We start with an antibody Fv set against the helices of a DUF47 domain-containing protein from Bacillota, or possibly one domain of it.

Target: MGWNLKPKEDKFYELFRDSSEIVCSGATVLLDAMDEYERMPEKLVEINRLEDEGDSVIQTILDKLNQTFLTPFDREDIYTLARELDRILDHIHGTIEKMVLYRTGRPTSDVRELAAVLLKATEEIKQVILKLEDLKANYDQVLQRCEMIKQFENKGDHLYRLGVATLFDQVKDPIEVIKWKEVYEHLETALDHCEDVANLLKGVALKYA

Starting design: VH: EVQLVESGGGLIQPGGSLRLSCAASGLRIRRKKMHWVRQAPGKGLEWVSVLDKDGETNYADSVKGRFTISRNNSKNTLYLQMNSLRAEDTAIYYCARIRTPNSNSWGQGTLVTVSS VL: DIQMTQSPSSVSASVGDRVTITCRASQGNLGLLAWYQQKPGKAPQLLIYAASYLQSGVPPRFSGSGSGTDFTLTITSLQPEDFASYYCQQFDLSGRATFGGGTKVEIK

Predicted starting complex, target first:
Amino acid sequence: MGWNLKPKEDKFYELFRDSSEIVCSGATVLLDAMDEYERMPEKLVEINRLEDEGDSVIQTILDKLNQTFLTPFDREDIYTLARELDRILDHIHGTIEKMVLYRTGRPTSDVRELAAVLLKATEEIKQVILKLEDLKANYDQVLQRCEMIKQFENKGDHLYRLGVATLFDQVKDPIEVIKWKEVYEHLETALDHCEDVANLLKGVALKYA
Amino acid sequence: EVQLVESGGGLIQPGGSLRLSCAASGLRIRRKKMHWVRQAPGKGLEWVSVLDKDGETNYADSVKGRFTISRNNSKNTLYLQMNSLRAEDTAIYYCARIRTPNSNSWGQGTLVTVSS
Amino acid sequence: DIQMTQSPSSVSASVGDRVTITCRASQGNLGLLAWYQQKPGKAPQLLIYAASYLQSGVPPRFSGSGSGTDFTLTITSLQPEDFASYYCQQFDLSGRATFGGGTKVEIK
Repeated sequence: MGWNLKPKEDKFYELFRDSSEIVCSGATVLLDAMDEYERMPEKLVEINRLEDEGDSVIQTILDKLNQTFLTPFDREDIYTLARELDRILDHIHGTIEKMVLYRTGRPTSDVRELAAVLLKATEEIKQVILKLEDLKANYDQVLQRCEMIKQFENKGDHLYRLGVATLFDQVKDPIEVIKWKEVYEHLETALDHCEDVANLLKGVALKYA
Repeated sequence: EVQLVESGGGLIQPGGSLRLSCAASGLRIRRKKMHWVRQAPGKGLEWVSVLDKDGETNYADSVKGRFTISRNNSKNTLYLQMNSLRAEDTAIYYCARIRTPNSNSWGQGTLVTVSS
Repeated sequence: DIQMTQSPSSVSASVGDRVTITCRASQGNLGLLAWYQQKPGKAPQLLIYAASYLQSGVPPRFSGSGSGTDFTLTITSLQPEDFASYYCQQFDLSGRATFGGGTKVEIK
């Protein structure tokens, strides 16, 4: 009876919850930065702090993965989830950093909406991660929320394509086009990573439900 | 707390080579922007090189083609390979994490003296 | 490339004096100008970031101001520990850092 027991590694679930909370906090700082452009240097200080905290949590996950023989789900999936969460935060940081470095000015409503969509996607990722400890009980919710993340990524892709098309159509200064295109690219890439997380977590649910 | 410790400095003849090391603790340098900054005796600070989080590099014009920045993630160590050294390369070399706007960690430096 | 012109190169001052150091950038402000203090034999220490924000632990007698291309560091009542060299610094878009030439604040 006992030789099929899995190790009690609730520390992985706790660490992923911590990481997902930090990512949500980063997306919140980003959306606030869109509304408060004049305070962008202060927002960059805050996102730097969150990136350091997130990196510490991710490094703890990776160190623990090397020390643990039996893991709650596939080691490759644990590594990939950690990496993808780190990448989301990297691009949130890149968005804020580029807006400061390029002196872009206040974002359009389209750019703000893309940041809002990203926040919603990170909130759903957090909810899925909270449900990973009991996939049998939470299977349908996990799948539903992963589909919601996909829908947010689809909305973000539409906003990205329309926004970039508008840049090329209506903005005459090619330097301004390049600056804003890079901002759009960071935001869309963050959402692409959110979708990659959703696809990974859907796969974990299918393996272990 | 972050600590950066440089080593590998010393006396070398013009045309020689040295490799500087910067051992980090309290910070994993993997995917971190890292800098080398130098200061000639009695002079100001001069930026030398950066290695960014994606592995892209940039160099001051005075050292381009002669110096190479790199890192070893498993040893948590940043390097500066210095070739074809000249007298004007004589300086204290600092390893630094300079992250805009306010994240700053510096080593105490290692002296490189280039003279015949 | 951003060039940073810092003045004066040195100043002799007494304890209690007001000291003003200026930094002019060759290109417009990115909002990320930093001021560093360096004591002899020590690594530089960040003093002010984003032109006017004090780093944690920096006494309020230090202040930074300026925008565009012209920036100022002010010490309103010089203390014995403030005798040091001061540098301004900015990054360009390629990630290169540029430092001003420095200002040495010496005891009169």

The structures and the effects of every change come from computer prediction, and none has been measured. Binder residues are marked HC or LC, for heavy or light chain, and numbered sequentially along each chain. Unmarked residues are the target's.

The binder meets two kinds of surface. On the acidic part, HC Arg31, HC Lys32, HC Arg97 and HC Arg99 form salt bridges among Glu51, Asp52, Asp55 and Asp90. On the more hydrophobic part, HC Pro101 rests on Leu44 and Val45, while LC leucines cover Val100, Leu101 and Tyr102. This design is our first parent, the best so far, against which a mutant is judged.

## Mutant 1: HC 30 and 99

We change HC arginine 30 to glycine and HC arginine 99 to leucine. HC Arg30 only grazes Gln59 and Leu62, while HC Arg99 hydrogen-bonds to the Asn48 backbone and pairs with Glu51 and Asp52.

The mutant is predicted to bind far more weakly, and it finds no reliable pose. The lost salt bridges are the likelier cause, though the glycine could contribute.

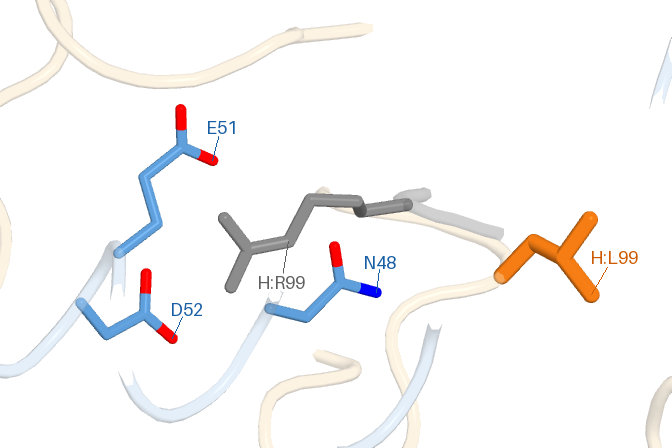
HC arginine 99 to leucine, laid onto the parent's pose near Asn48, Glu51 and Asp52, with the old side chain gray, the new one orange and the target blue. The close-ups each come from a single predicted structure, whose polar contacts are dashed; a bond that most other predictions lack is treated as absent in the text.

## Mutant 2: HC 100

Next is HC threonine 100 to leucine. The threonine's contact is a hydrogen bond from its backbone to Asn48.

The modelled interaction gets stronger. Leucine keeps that bond and packs against Leu44 and Leu101, although LC Leu30 lets go of Leu101. A larger nonpolar side chain probably fills this hydrophobic spot better. This becomes the parent.

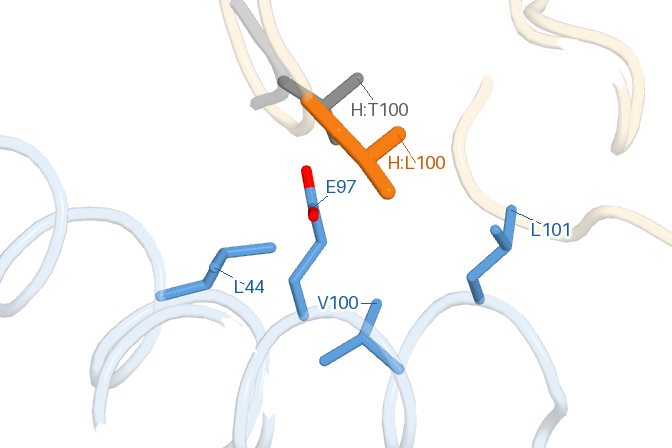
HC threonine 100 to leucine, with Leu44, Glu97, Val100 and Leu101.

## Mutant 3: HC 28 and 97

Here we change HC arginine 28 to aspartate and HC arginine 97 to tyrosine. The first lies against Gln59, and the second pairs with Asp52.

Together they are predicted to impair binding. Both new residues only brush those partners, and HC Leu100 loses Leu101. Neighbouring basic residues gain salt bridges, but apparently too little to offset a less positive binder facing an acidic surface.

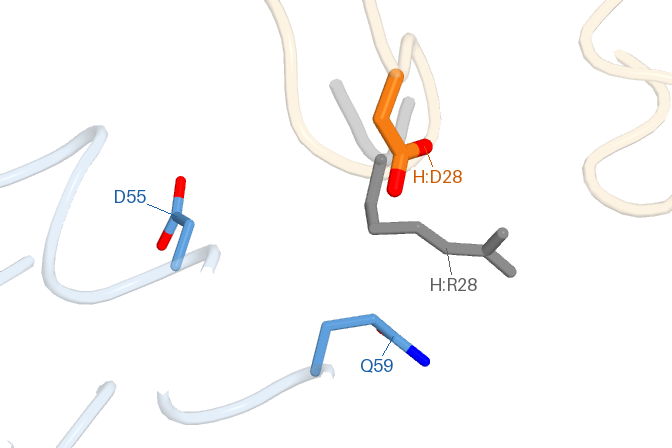
HC arginine 28 to aspartate, with Asp55 and Gln59.

## Mutant 4: HC 32 and LC 30

Now take HC lysine 32 to arginine and LC leucine 30 to tryptophan. The lysine pairs with Asp55, and the leucine just reaches Arg103.

Predicted binding is essentially unchanged. The arginine keeps Asp55 and adds Glu51, and the tryptophan lies against Arg103. These extra contacts bring no net gain, so the parent stays.

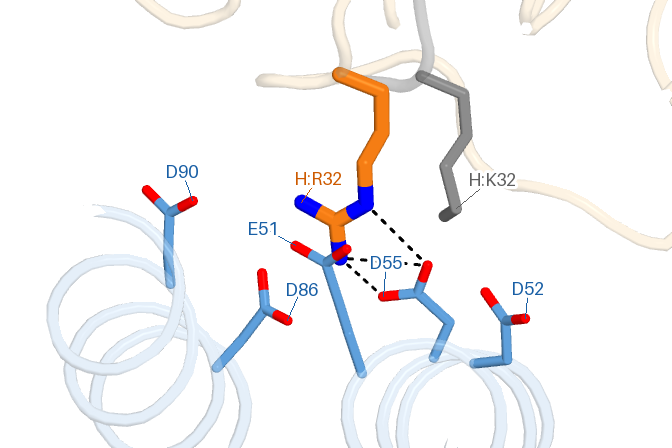
HC lysine 32 to arginine, with Glu51, Asp52, Asp55, Asp86 and Asp90.

## Mutant 5: HC 99

This time the only change is HC arginine 99 to tyrosine. The arginine lies along Asn48 and bridges Glu51 and Asp52.

The modelled interaction gets much weaker, with no dependable pose. Tyrosine offers bulk and a hydroxyl, but the two carboxylates seem to need a positive charge.

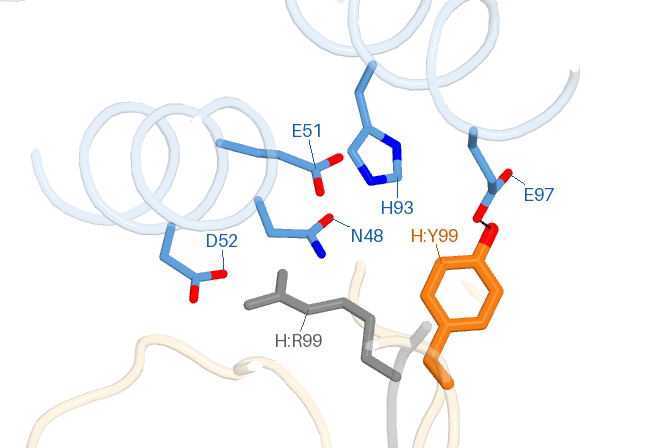
HC arginine 99 to tyrosine, with Asn48, Glu51, Asp52, His93 and Glu97.

## Mutant 6: HC 99

We try HC arginine 99 to leucine on its own, replacing the same partner of Asn48, Glu51 and Asp52.

This is predicted to impair binding severely. The leucine holds no consistent contact, and the binder shifts, bringing HC Arg30 to Asp55 and HC Lys32 to Asp52. The arginine appears to anchor the pose, and its loss could by itself explain mutant 1.

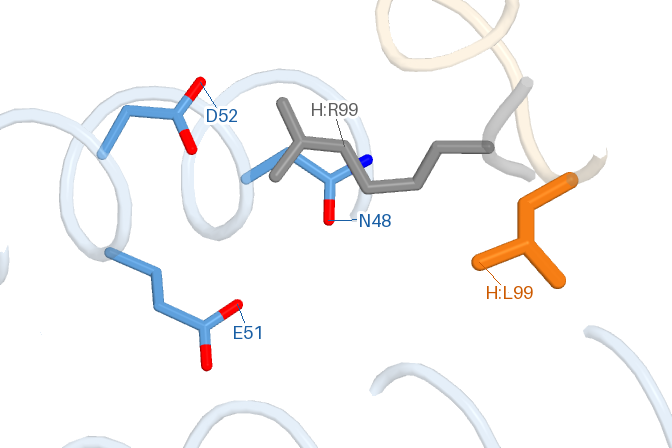
HC arginine 99 to leucine, with Asn48, Glu51 and Asp52.

## Mutant 7: HC 99 and 100

We combine HC arginine 99 to asparagine with HC leucine 100 to isoleucine. The arginine holds Asn48 and its two acids, while the leucine touches Leu44, Leu101 and, through its backbone, Asn48.

The mutant is predicted to bind more weakly. Isoleucine keeps the leucine's contacts, but asparagine only skims Asn48 and Glu97, so the missing charge is again the suspect. The drop is milder than with leucine or tyrosine, perhaps because a small polar group fits better among acids.

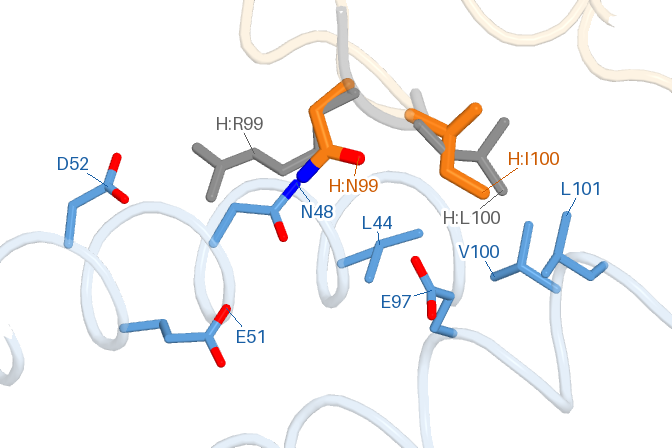
HC arginine 99 to asparagine and HC leucine 100 to isoleucine, with Leu44, Asn48, Glu51, Asp52, Glu97, Val100 and Leu101.

## Mutant 8: HC 30 and 101

Consider HC arginine 30 to threonine with HC proline 101 to isoleucine. The arginine has no lasting contact, and the proline sits on Leu44 and Val45.

The modelled interaction gets much stronger. Threonine also stays clear of the target, while isoleucine extends the packing to Pro41. Elsewhere, HC Arg28 gains salt bridges to Asp55 and Asp86, and HC Lys53 bonds to the Asp90 backbone. HC Leu100 loses its Asn48 bond, and two LC tyrosines lose packing. The loops may be settling into a better fit, but we cannot credit either change alone. Both pass into the new parent.

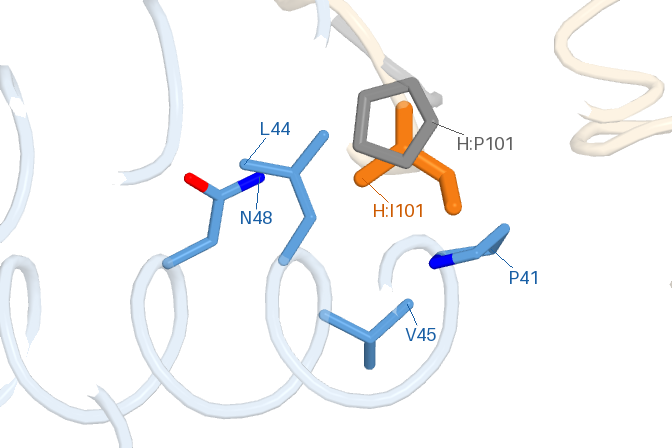
HC proline 101 to isoleucine, with Pro41, Leu44, Val45 and Asn48.

## Mutant 9: HC 31 and 99

Now we change HC arginine 31 to lysine and HC arginine 99 to phenylalanine. HC Arg31 pairs with Asp90 and packs on Arg87 despite their like charges. HC Arg99 still holds Asn48, Glu51 and Asp52.

Predicted binding is far weaker, and no convincing pose emerges. An uncharged ring at HC 99 probably accounts for this, which leaves the lysine hard to judge.

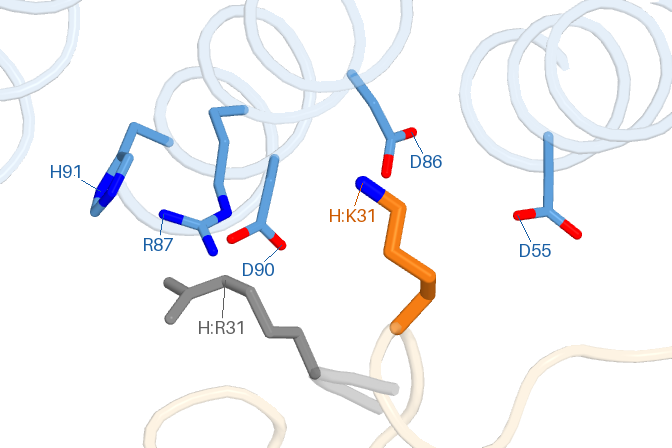
HC arginine 31 to lysine, laid onto the parent's pose near Asp55, Asp86, Arg87, Asp90 and His91.

## Mutant 10: HC 28 and LC 30

The changes here are HC arginine 28 to lysine and LC leucine 30 to glutamine. The arginine bridges Asp55 and Asp86 and touches Gln59. In this parent, the leucine nestles against Tyr37, Met40, Pro41 and Val100.

The pair is predicted to impair binding. Lysine keeps only Gln59, and glutamine leaves the hydrophobic patch, barely reaching Arg103. Either loss could matter: lysine lacks arginine's broad charged head, and a polar amide is a poor match for that patch.

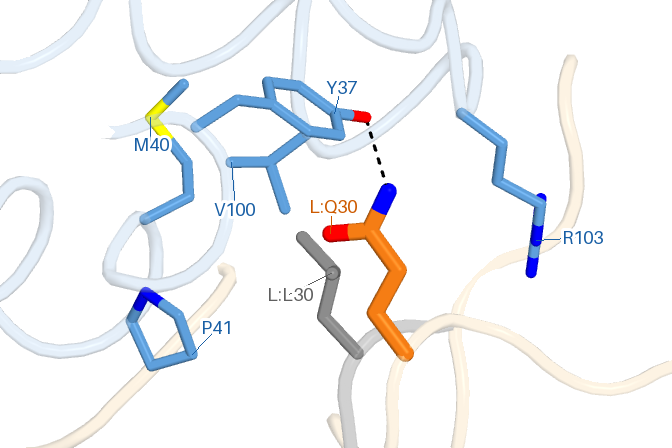
LC leucine 30 to glutamine, with Tyr37, Met40, Pro41, Val100 and Arg103.

## Mutant 11: HC 33 and 101

We pair HC lysine 33 to arginine with HC isoleucine 101 to alanine. The lysine hardly meets Glu97 and Leu101, while the isoleucine covers Pro41, Leu44 and Val45.

This mutant is predicted to bind more tightly. Arginine forms a salt bridge with Glu97, though it also approaches the positive Lys98. Alanine keeps just Leu44, and the backbone of HC Asn102 now bonds to Asn48. The new bridge may drive the gain, or the smaller side chain may let the loop settle. We carry both forward as the parent.

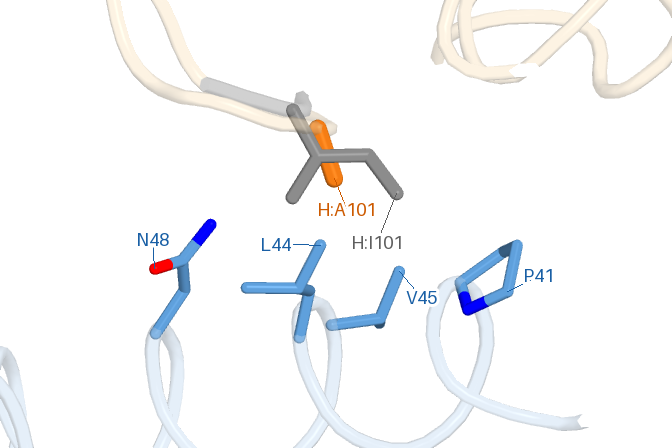
HC isoleucine 101 to alanine, with Pro41, Leu44, Val45 and Asn48.

## Mutant 12: LC 93

Next comes LC leucine 93 to isoleucine, at a residue resting on Tyr102.

The modelled interaction holds about level. Isoleucine makes the same contact, suggesting that either branching pattern serves. We keep the parent.

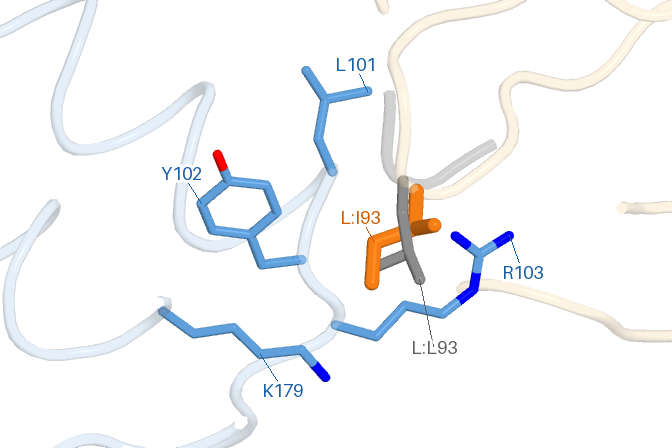
LC leucine 93 to isoleucine, with Leu101, Tyr102, Arg103 and Lys179.

## Mutant 13: LC 29

We change LC asparagine 29 to glutamate. The asparagine hydrogen-bonds to the Val100 backbone and lies against Arg103.

The modelled interaction gets weaker. Glutamate bonds to Arg103 through its own backbone, without a salt bridge. The Val100 bond disappears, probably because a carboxylate cannot donate a hydrogen bond as an amide does. HC Lys53 and HC Leu100 also lose packing.

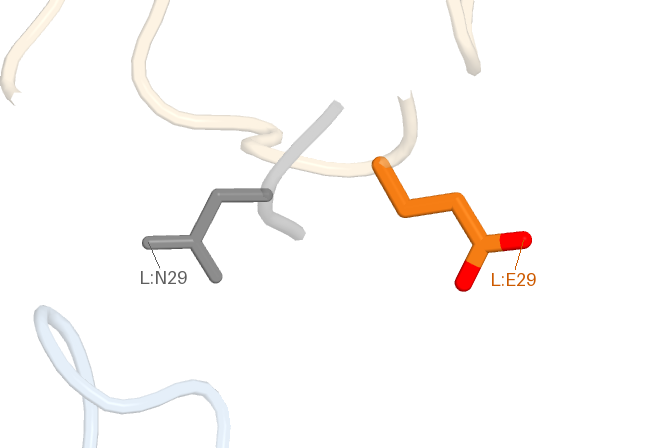
LC asparagine 29 to glutamate, with the parent laid onto the new pose and no target residue near enough to draw.

## Mutant 14: HC 31 and LC 29

Take HC arginine 31 to leucine with LC asparagine 29 to aspartate. The arginine packs on Arg87, pairs with Asp90 and hydrogen-bonds to His91. The asparagine holds Val100 and Arg103.

These changes are predicted to impair binding. Leucine still touches Arg87 and Asp90 but makes neither polar bond. Aspartate stays against Arg103 and, like glutamate, loses Val100. Both losses plausibly contribute.

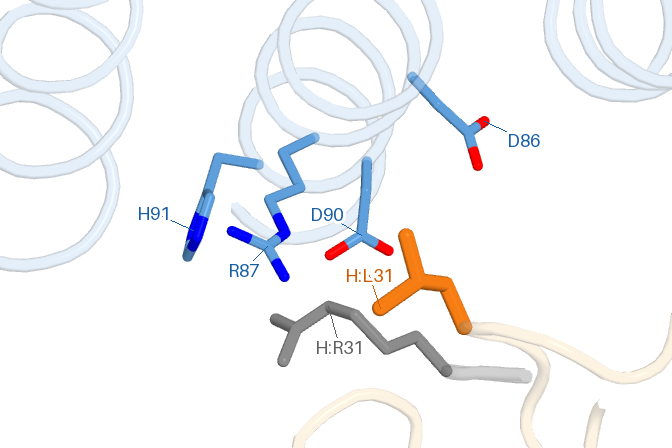
HC arginine 31 to leucine, with Asp86, Arg87, Asp90 and His91.

## Mutant 15: LC 91 and 92

Here we change LC phenylalanine 91 to isoleucine and LC aspartate 92 to serine. The phenylalanine packs on Leu101 and bonds to Arg103 through its backbone. The aspartate brushes both.

The mutant is predicted to bind more weakly. Each new residue only grazes Leu101, and HC Lys53 loses its bridge to Glu51. The ring may be needed to seat this loop, though the serine could share responsibility.

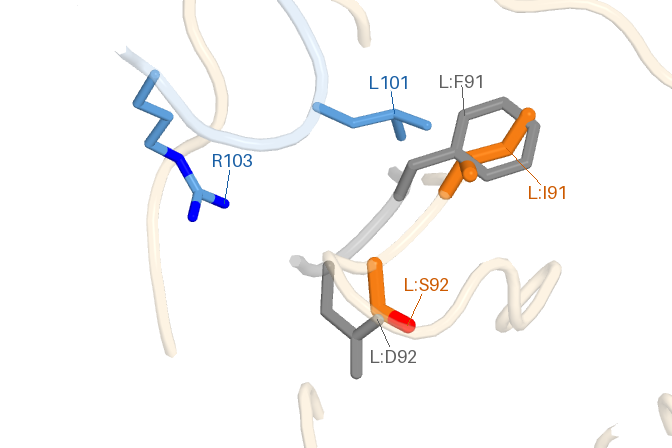
LC phenylalanine 91 to isoleucine and LC aspartate 92 to serine, with Leu101 and Arg103.

## What the predictions favor

The best design is mutant 11, which differs from the start by HC Thr30, HC Arg33, HC Leu100 and HC Ala101. Its interface is confidently modelled, and it is predicted to bind far more tightly than the starting design.

Final design: VH: EVQLVESGGGLIQPGGSLRLSCAASGLRITRKRMHWVRQAPGKGLEWVSVLDKDGETNYADSVKGRFTISRNNSKNTLYLQMNSLRAEDTAIYYCARIRLANSNSWGQGTLVTVSS VL: DIQMTQSPSSVSASVGDRVTITCRASQGNLGLLAWYQQKPGKAPQLLIYAASYLQSGVPPRFSGSGSGTDFTLTITSLQPEDFASYYCQQFDLSGRATFGGGTKVEIK

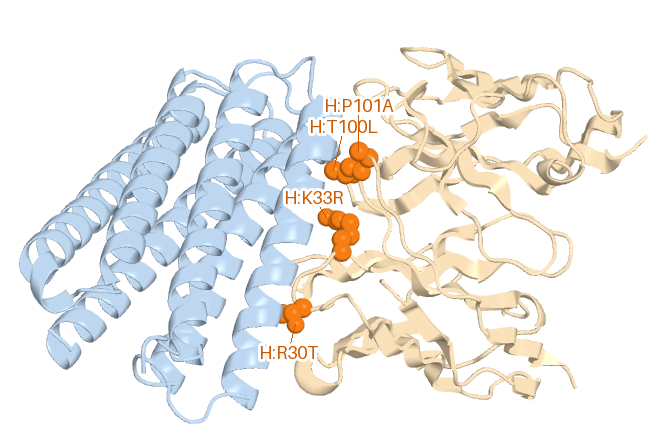
The whole final complex, with the target pale blue, the binder pale orange and the side chains that differ from the start as orange spheres.

On the acidic surface, the predictions favor positive side chains, above all HC Arg99 at Glu51 and Asp52. They also favor arginines at HC 28, 31, 33 and 97, which reach Asp55, Asp86, Asp90, Glu97 and that same acidic pair, although each is changed only alongside another residue. HC Lys32 and HC Lys53 complete the network.

On the hydrophobic surface, they favor leucine at HC 100 between Leu44 and Leu101, a nonpolar residue at HC 101 that can be as small as alanine, and leucine or isoleucine at LC 93. With less certainty, they support keeping LC Leu30 and LC Phe91. At LC 29, they prefer an amide that can bond to the Val100 backbone.

The things to avoid are an uncharged residue at HC 99, especially a hydrophobic one, an acid at LC 29, and probably any further loss of positive charge facing the target's acids.